Binding the strands of a DUF4864 domain-containing protein

The site on this DUF4864 domain-containing protein from Alphaproteobacteria poses a mixed chemical problem. Its strands and loops present nonpolar side chains, which favor burial, beside charged side chains and backbone groups, which need polar partners if they give up water. A binder has to accommodate both.

Target sequence: MLQKYMFILIAVCIASTAAGSDLSRTAPHPSLSPLDVVKIVMNALQKNDEPSKNRGIAVTFNFASPANKNITGPIERFVNMVSGPVYGQMVDHLGVVYEKIKIKGDSASIDVIIKVVSGKFVGFRFLLTKQRDNEFDETWMTDSVTPIEVISS

Starting minibinder, 67 residues: DEERRALVERVRREIRAVYGPPLTPVARAAYAALDRVAGHSFALEVLLRKVEHGAQDPADFDLTVDD

In silico complex, binder last:
Amino acid sequence: MLQKYMFILIAVCIASTAAGSDLSRTAPHPSLSPLDVVKIVMNALQKNDEPSKNRGIAVTFNFASPANKNITGPIERFVNMVSGPVYGQMVDHLGVVYEKIKIKGDSASIDVIIKVVSGKFVGFRFLLTKQRDNEFDETWMTDSVTPIEVISS
Amino acid sequence: DEERRALVERVRREIRAVYGPPLTPVARAAYAALDRVAGHSFALEVLLRKVEHGAQDPADFDLTVDD
Repeated sequence: MLQKYMFILIAVCIASTAAGSDLSRTAPHPSLSPLDVVKIVMNALQKNDEPSKNRGIAVTFNFASPANKNITGPIERFVNMVSGPVYGQMVDHLGVVYEKIKIKGDSASIDVIIKVVSGKFVGFRFLLTKQRDNEFDETWMTDSVTPIEVISS
Repeated sequence: DEERRALVERVRREIRAVYGPPLTPVARAAYAALDRVAGHSFALEVLLRKVEHGAQDPADFDLTVDD
């Protein structure tokens, strides 16, 4: 009897904290939606060297799935890739717009449009999967980020 | 912030010119997108380009920003 009422009170307190939309997280967590993950990554890349050099790229790598890390890692190789001419356009970007996220089962896709420091508009497609039966079980992580054509060409 | 407000009105005029009043799904989506992103100059620029391009799918206007 008393334990049922404690569950109700605990549930109310948990709901009051709204932990599911905590965009200050820097690592995968089951409460993060796939859109939350992309927002965290894009926000971290926008201020790439805050509080420390390449912190934004490091956060991006934290959300890279095990499959992605096996291809793009270790972190030093990943930093070199993201600092290159294609992906480096996301570093310290001047703004981002999120298009409609498409979720089907454990897969998600979202296109983002960014304003590069030059003022140019550039697009990227995020592909994400919800992890199953690994150390990141129940979390959304990035499988790939690829450049896409934007209307402003 | 005069520049952003002028951009809002420019986008509104272009939506009306391209899609007309909010009587079709694509027109309603474009006007709704304008309301969602009116505070964000870059998002307004992206929206304007989609309108000028004549996007036909209401989903093309499903734009958000991170506040």

Every structure and change in binding here comes from computation, and none is measured.

The starting binder meets the target with its third helix and the loop that follows. On the helix, F42 and V46 cover a nonpolar patch that includes target V97, I113 and F121, while E45 and K50 form salt bridges with target K115 and E99, respectively. In the loop, D62 and T64 make backbone hydrogen bonds with target K100 and Y98. Each design is made by mutating the reference, meaning the best binder so far, and is compared with it.

Problem 1. Is V to A at position 8 expected to enhance or reduce affinity? Solution. It is expected to do neither. This position lies in the binder's first helix, and neither valine nor alanine keeps a contact with the target there. Shortening the side chain takes nothing directly from the interface, and the starting design remains the reference.

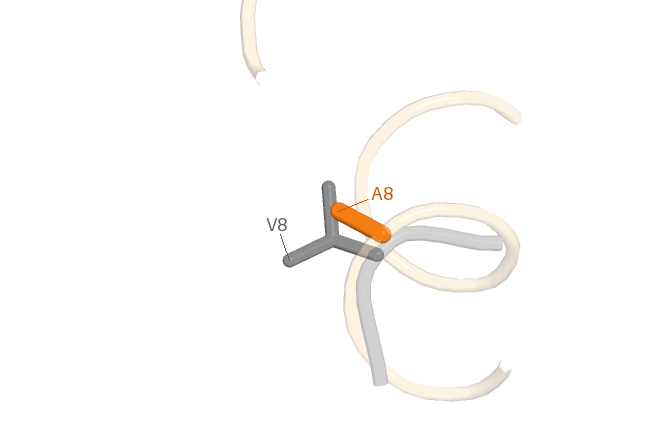
V to A at binder position 8, with no target residue near enough to draw; close-ups show the old side chain in gray, the new one in orange and any target residues in blue. Here and below, any dashes link polar atoms that lie close in one sampled model; the text follows the consensus of the predictions, so the two can differ.

Problem 2. Is A to Y at position 59 good or bad for predicted binding? Solution. Bad, by a large margin. In the binder's loop, A59 only grazes target K100. With tyrosine, the binder cannot be placed reliably on the target. The ring may be too bulky for this part of the loop, but there are no dependable new contacts to confirm that. The mutation is dropped.

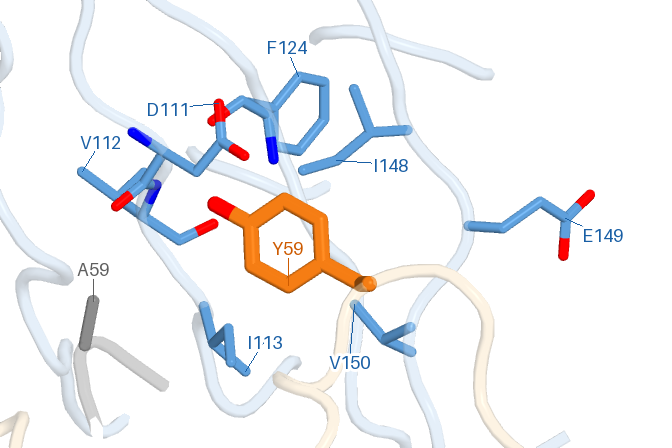
A to Y at position 59, overlaid on the earlier design's pose, with target residues including D111, I113, F124 and V150.

Problem 3. Say plainly whether R to L at position 49 helps or harms predicted binding. Solution. Neither, really. On the binder's third helix, R49 rests against target F121 and S152 and hydrogen bonds to S152. Leucine gives these up and lies against target I151. The new nonpolar contact plausibly offsets the loss, and the reference keeps arginine.

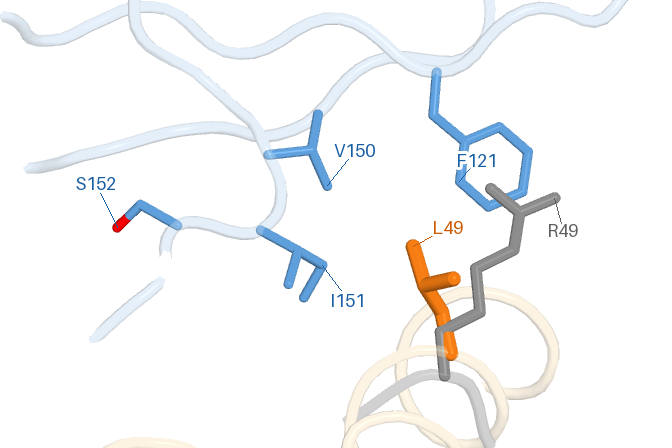
R to L at position 49, with target F121, V150, I151 and S152.

Problem 4. Is the design with E to R at position 45 predicted to bind worse than the reference? Solution. Yes, worse. Both side chains reach from the third helix to target F121, but only glutamate forms a salt bridge with target K115. Arginine puts a positive charge near that lysine, so lost attraction, perhaps with added repulsion, is the likely cost. Binder E45 stays.

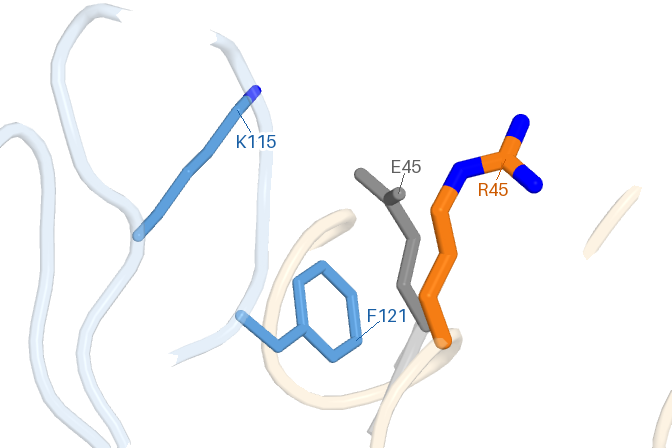
E to R at position 45, with target K115 and F121.

Problem 5. Does R to N at position 49 hurt binding? Solution. No, predicted binding is essentially unchanged. Asparagine loses arginine's contact with target F121 but still touches target S152, and its hydrogen bond goes to the backbone of target I151 in place of S152. A short, neutral amide seems able to stand in for arginine, suggesting that the positive charge is dispensable. The reference is unchanged.

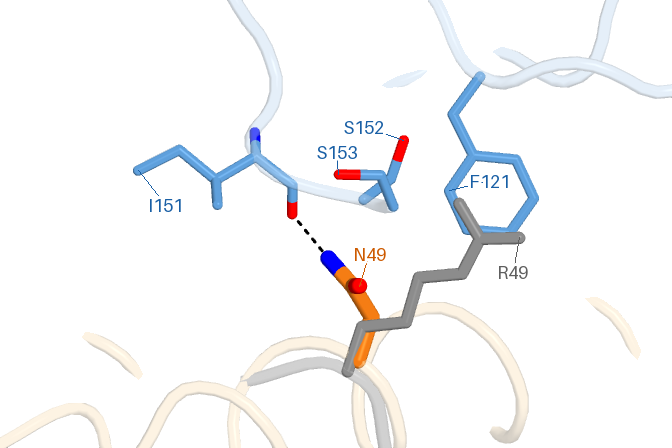
R to N at position 49, with target F121, I151, S152 and S153.

Problem 6. Should A to M at position 43 be expected to enhance or reduce affinity? Solution. It is expected to reduce it greatly. Binder A43, on the third helix, just brushes target V97, and the methionine design yields no trustworthy bound arrangement. Methionine generally suits nonpolar surfaces, but here it may lack room and keep the helix from seating. Alanine is retained.

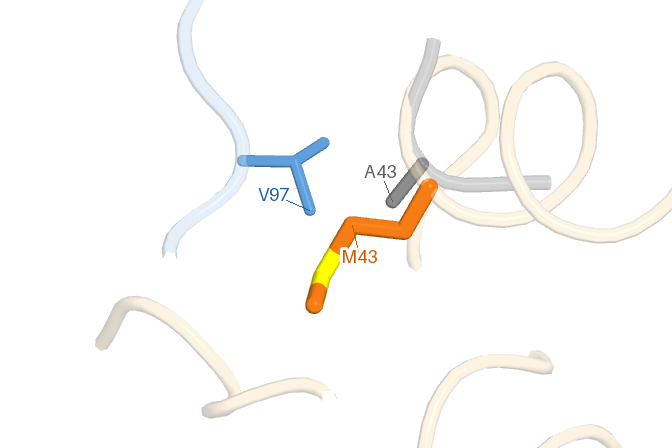
A to M at position 43, with target V97.

Problem 7. Good or bad for predicted binding: H to Q at position 53? Solution. Bad. Binder H53, on the third helix, leans on target I151. Glutamine keeps that contact, also touches target S152 and hydrogen bonds to its backbone, so the contacts alone do not explain the decline. Possibly the new bond fails to repay the cost of ordering a flexible amide and stripping away its water. Histidine stays.

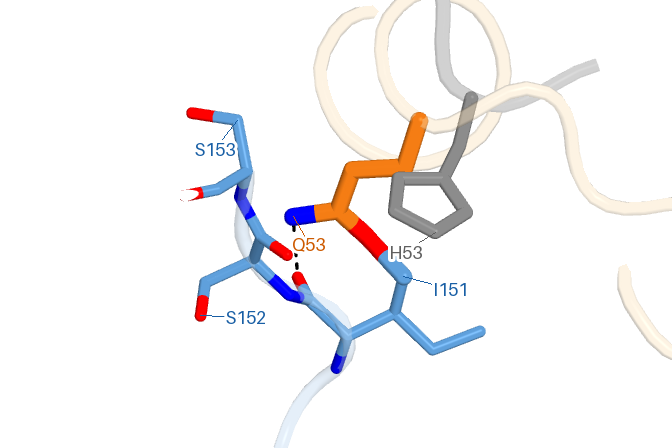
H to Q at position 53, with target I151, S152 and S153.

Problem 8. State whether A to D at position 59 helps or harms modelled binding. Solution. It helps. Where alanine hardly reaches target K100, aspartate sits against the lysine and forms a salt bridge with it. The gain probably comes from supplying a complementary charge while adding little bulk to the loop. This design becomes the reference, and D59 is carried forward.

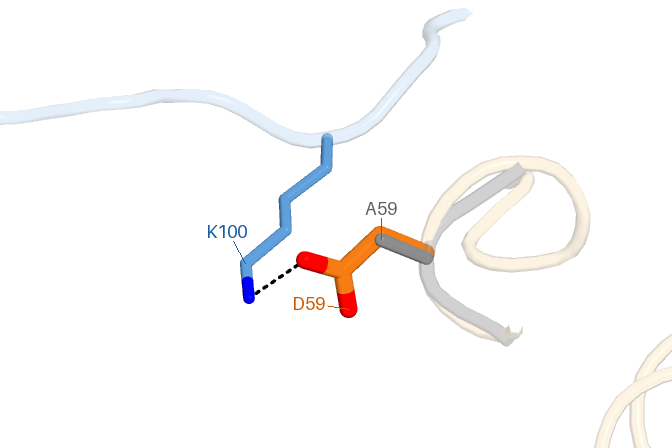
A to D at position 59, with target K100.

Problem 9. Is the design with R to F at position 49 computed to bind worse than the new reference? Solution. Yes, worse. In this reference, binder R49 touches target F121 and hydrogen bonds to the backbone of target I151. Phenylalanine contacts target F121, V150 and I151 but cannot make that bond. Elsewhere, binder K50 gains contact with target I151, while binder L63 loses contact with target E99. Leucine is tolerated in the starting design without a hydrogen bond, so the rigid ring may be at fault, perhaps by shifting the fit. Arginine is kept.

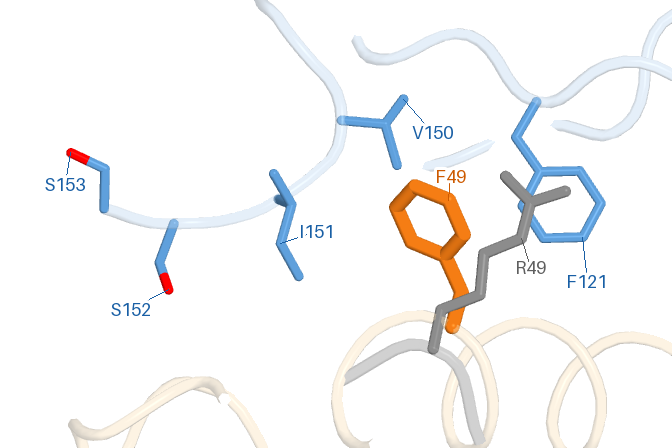
R to F at position 49, with target F121 and V150 through S153.

Problem 10. Do E to D at position 45 and R to Y at position 49 together hurt binding? Solution. Yes, they are predicted to hurt it severely. The shorter aspartate still touches target F121 but loses the salt bridge to target K115. Tyrosine lies against target F121, V150 and I151 without arginine's hydrogen bond. Binder K50 and D66 gain contacts with target I151 and K39, respectively, while binder F42 and D59 lose their packing against target I113 and K100. Both the missing bridge and the bulky ring may contribute, but this design cannot separate them. Neither mutation is kept.

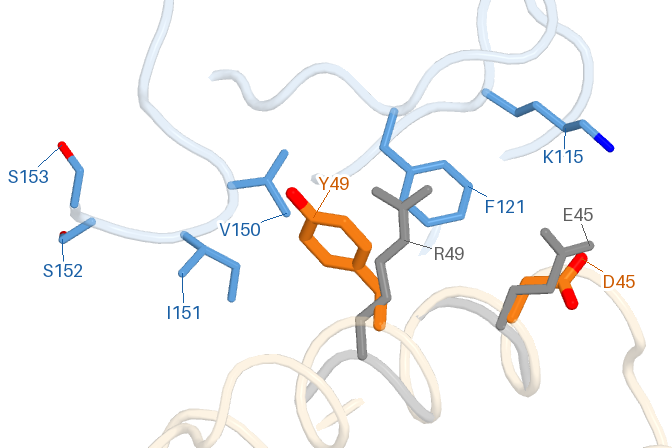
E to D at position 45 and R to Y at position 49, with target K115, F121 and V150 through S153.

Problem 11. Is R to G at position 49 expected to raise or lower affinity? Solution. It is expected to lower it sharply. Glycine has no side chain to replace arginine's contacts with target F121 and I151, and its flexibility tends to destabilize helices. Either effect could matter, though the modelled complex is too uncertain to tell. The reference stands.

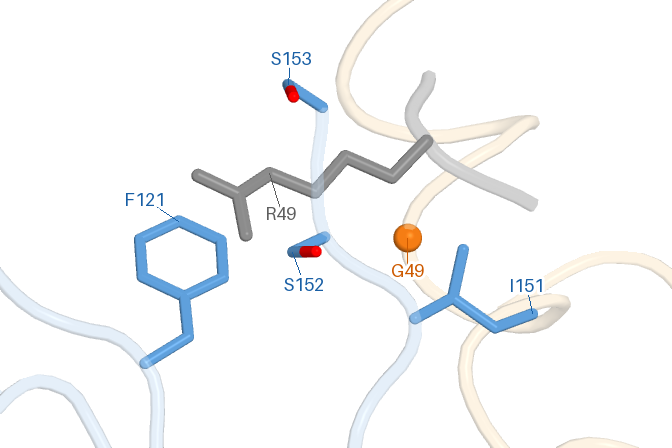
R to G at position 49, overlaid on the earlier design's pose, with target F121, I151, S152 and S153.

Problem 12. Are A to R at position 6 and D to A at position 59, taken together, good or bad for predicted binding? Solution. Bad. Position 6, in the first helix, has no lasting target contact before or after. Alanine at position 59 gives up the packing and salt bridge with target K100, and binder R49 loses its hydrogen bond to target I151. Since Problem 8 isolates the benefit of D59, its removal is the likely cause, although an effect of binder R6 cannot be excluded. Both mutations are dropped.

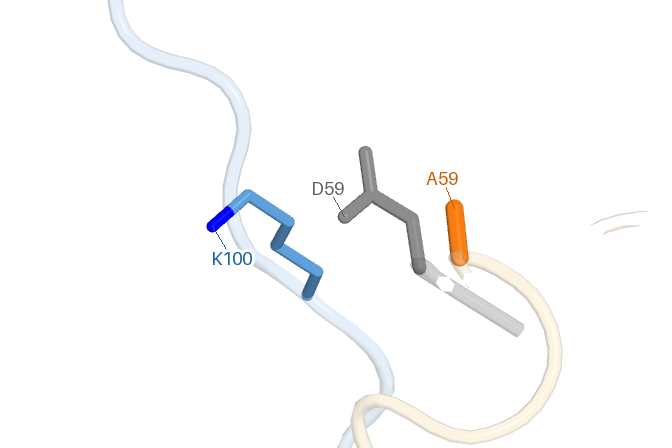
D to A at position 59, with target K100.

Problem 13. Say plainly whether D to E at position 35, together with V to L at position 37, helps or harms predicted binding. Solution. The pair helps. Both positions lie in the second helix and make no persistent contact with the target in either design, so contacts do not explain the gain. Glutamate and leucine generally favor helices more than aspartate and valine do, and might steady the fold, but neither can be credited alone. This design becomes the reference, carrying E35 and L37 along with D59.

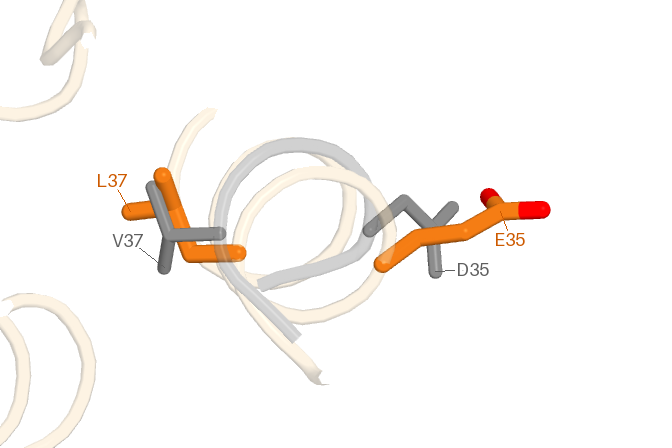
D to E at position 35 and V to L at position 37, with no target residue near enough to draw.

Problem 14. Is the design with H to V at position 53 predicted to bind worse than the reference? Solution. No, they are comparable. Valine rests on target I151, as histidine does. Set beside the glutamine result, this suggests that a ring or a compact nonpolar group suits the isoleucine better than a flexible amide. The reference retains H53.

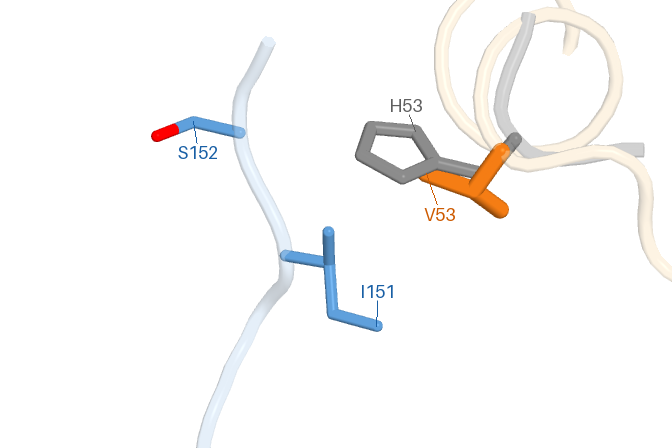
H to V at position 53, with target I151 and S152.

Problem 15. Does F to I at position 42 hurt binding? Solution. No, computed binding is about the same. From the third helix, F42 spreads over target G95, V96, V97, I113, I114, K115 and F121. Isoleucine holds on to target K115 and F121, loses the rest and picks up target L94. The contacts do not explain why the smaller footprint does as well, though isoleucine may still bury enough nonpolar surface. Phenylalanine stays.

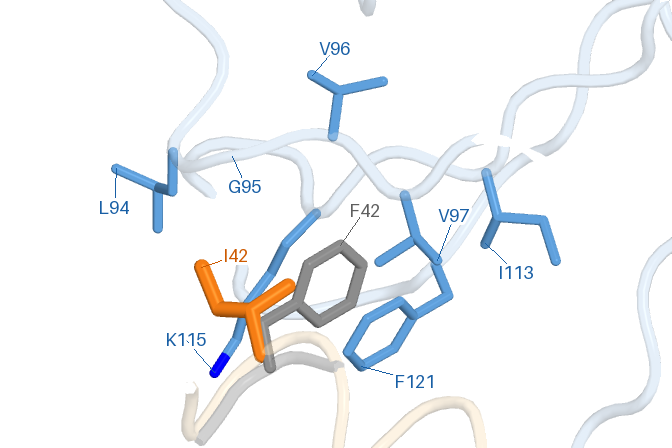
F to I at position 42, with target L94 through V97, I113, K115 and F121.

Problem 16. Is D to V at position 62 expected to enhance or reduce affinity? Solution. It is expected to do neither. In the binder's loop, both residues lie against target K100 and share a backbone-to-backbone hydrogen bond with it. That bond needs no side-chain charge, which probably explains the tolerance. The reference keeps D62.

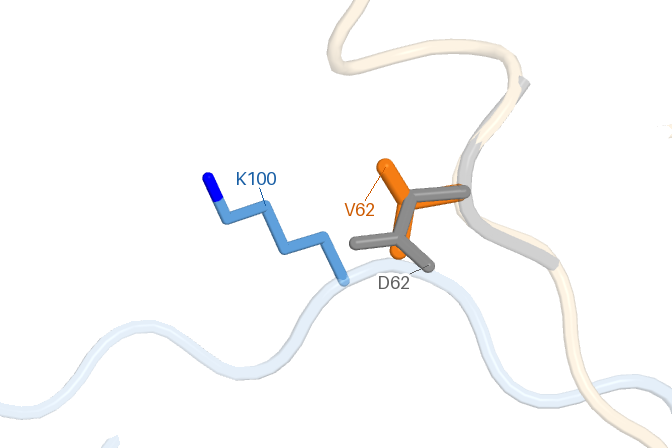
D to V at position 62, with target K100.

The best design overall is that of Problem 13, which carries D to E at position 35, V to L at position 37 and A to D at position 59. It is predicted to bind far better than the start, and its interface is modelled with confidence.

Final sequence: DEERRALVERVRREIRAVYGPPLTPVARAAYAALERLAGHSFALEVLLRKVEHGAQDPDDFDLTVDD

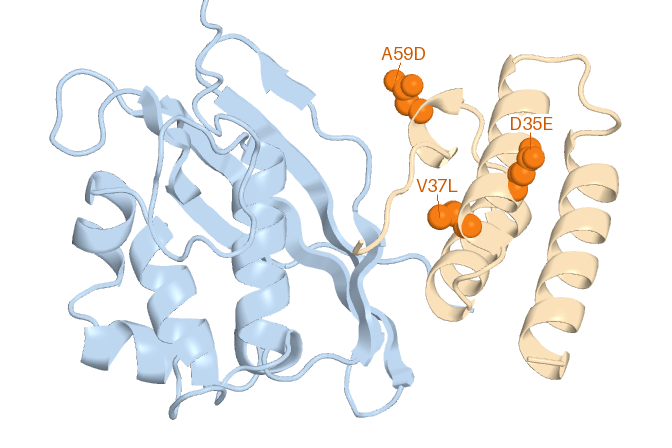
The final complex, with the target in pale blue, the binder in pale orange and the side chains that differ from the start as orange spheres.

Against this target, the predictions favor a nonpolar helix face flanked by complementary charges. Binder positions 42 and 46 cover the patch around target V97, I113 and F121, with either phenylalanine or isoleucine serving at 42. Glutamate at 45 pairs with target K115, and aspartate at 59 with target K100. Binder K50 pairs with target E99 and binder L63 rests on target V97, although these positions, like 46, go untested. Positions 62 and 64 hold the loop through backbone hydrogen bonds, and 62 accepts valine as well as aspartate. Position 49 accepts arginine, leucine or asparagine, and position 53 histidine or valine. Away from the interface, binder E35 and L37 are favored as a pair.

The predictions disfavor a charge reversal at binder position 45, the bulk of methionine at 43 or tyrosine at 59, glutamine at 53, and glycine or phenylalanine at 49, as well as aspartate at 45 combined with tyrosine at 49.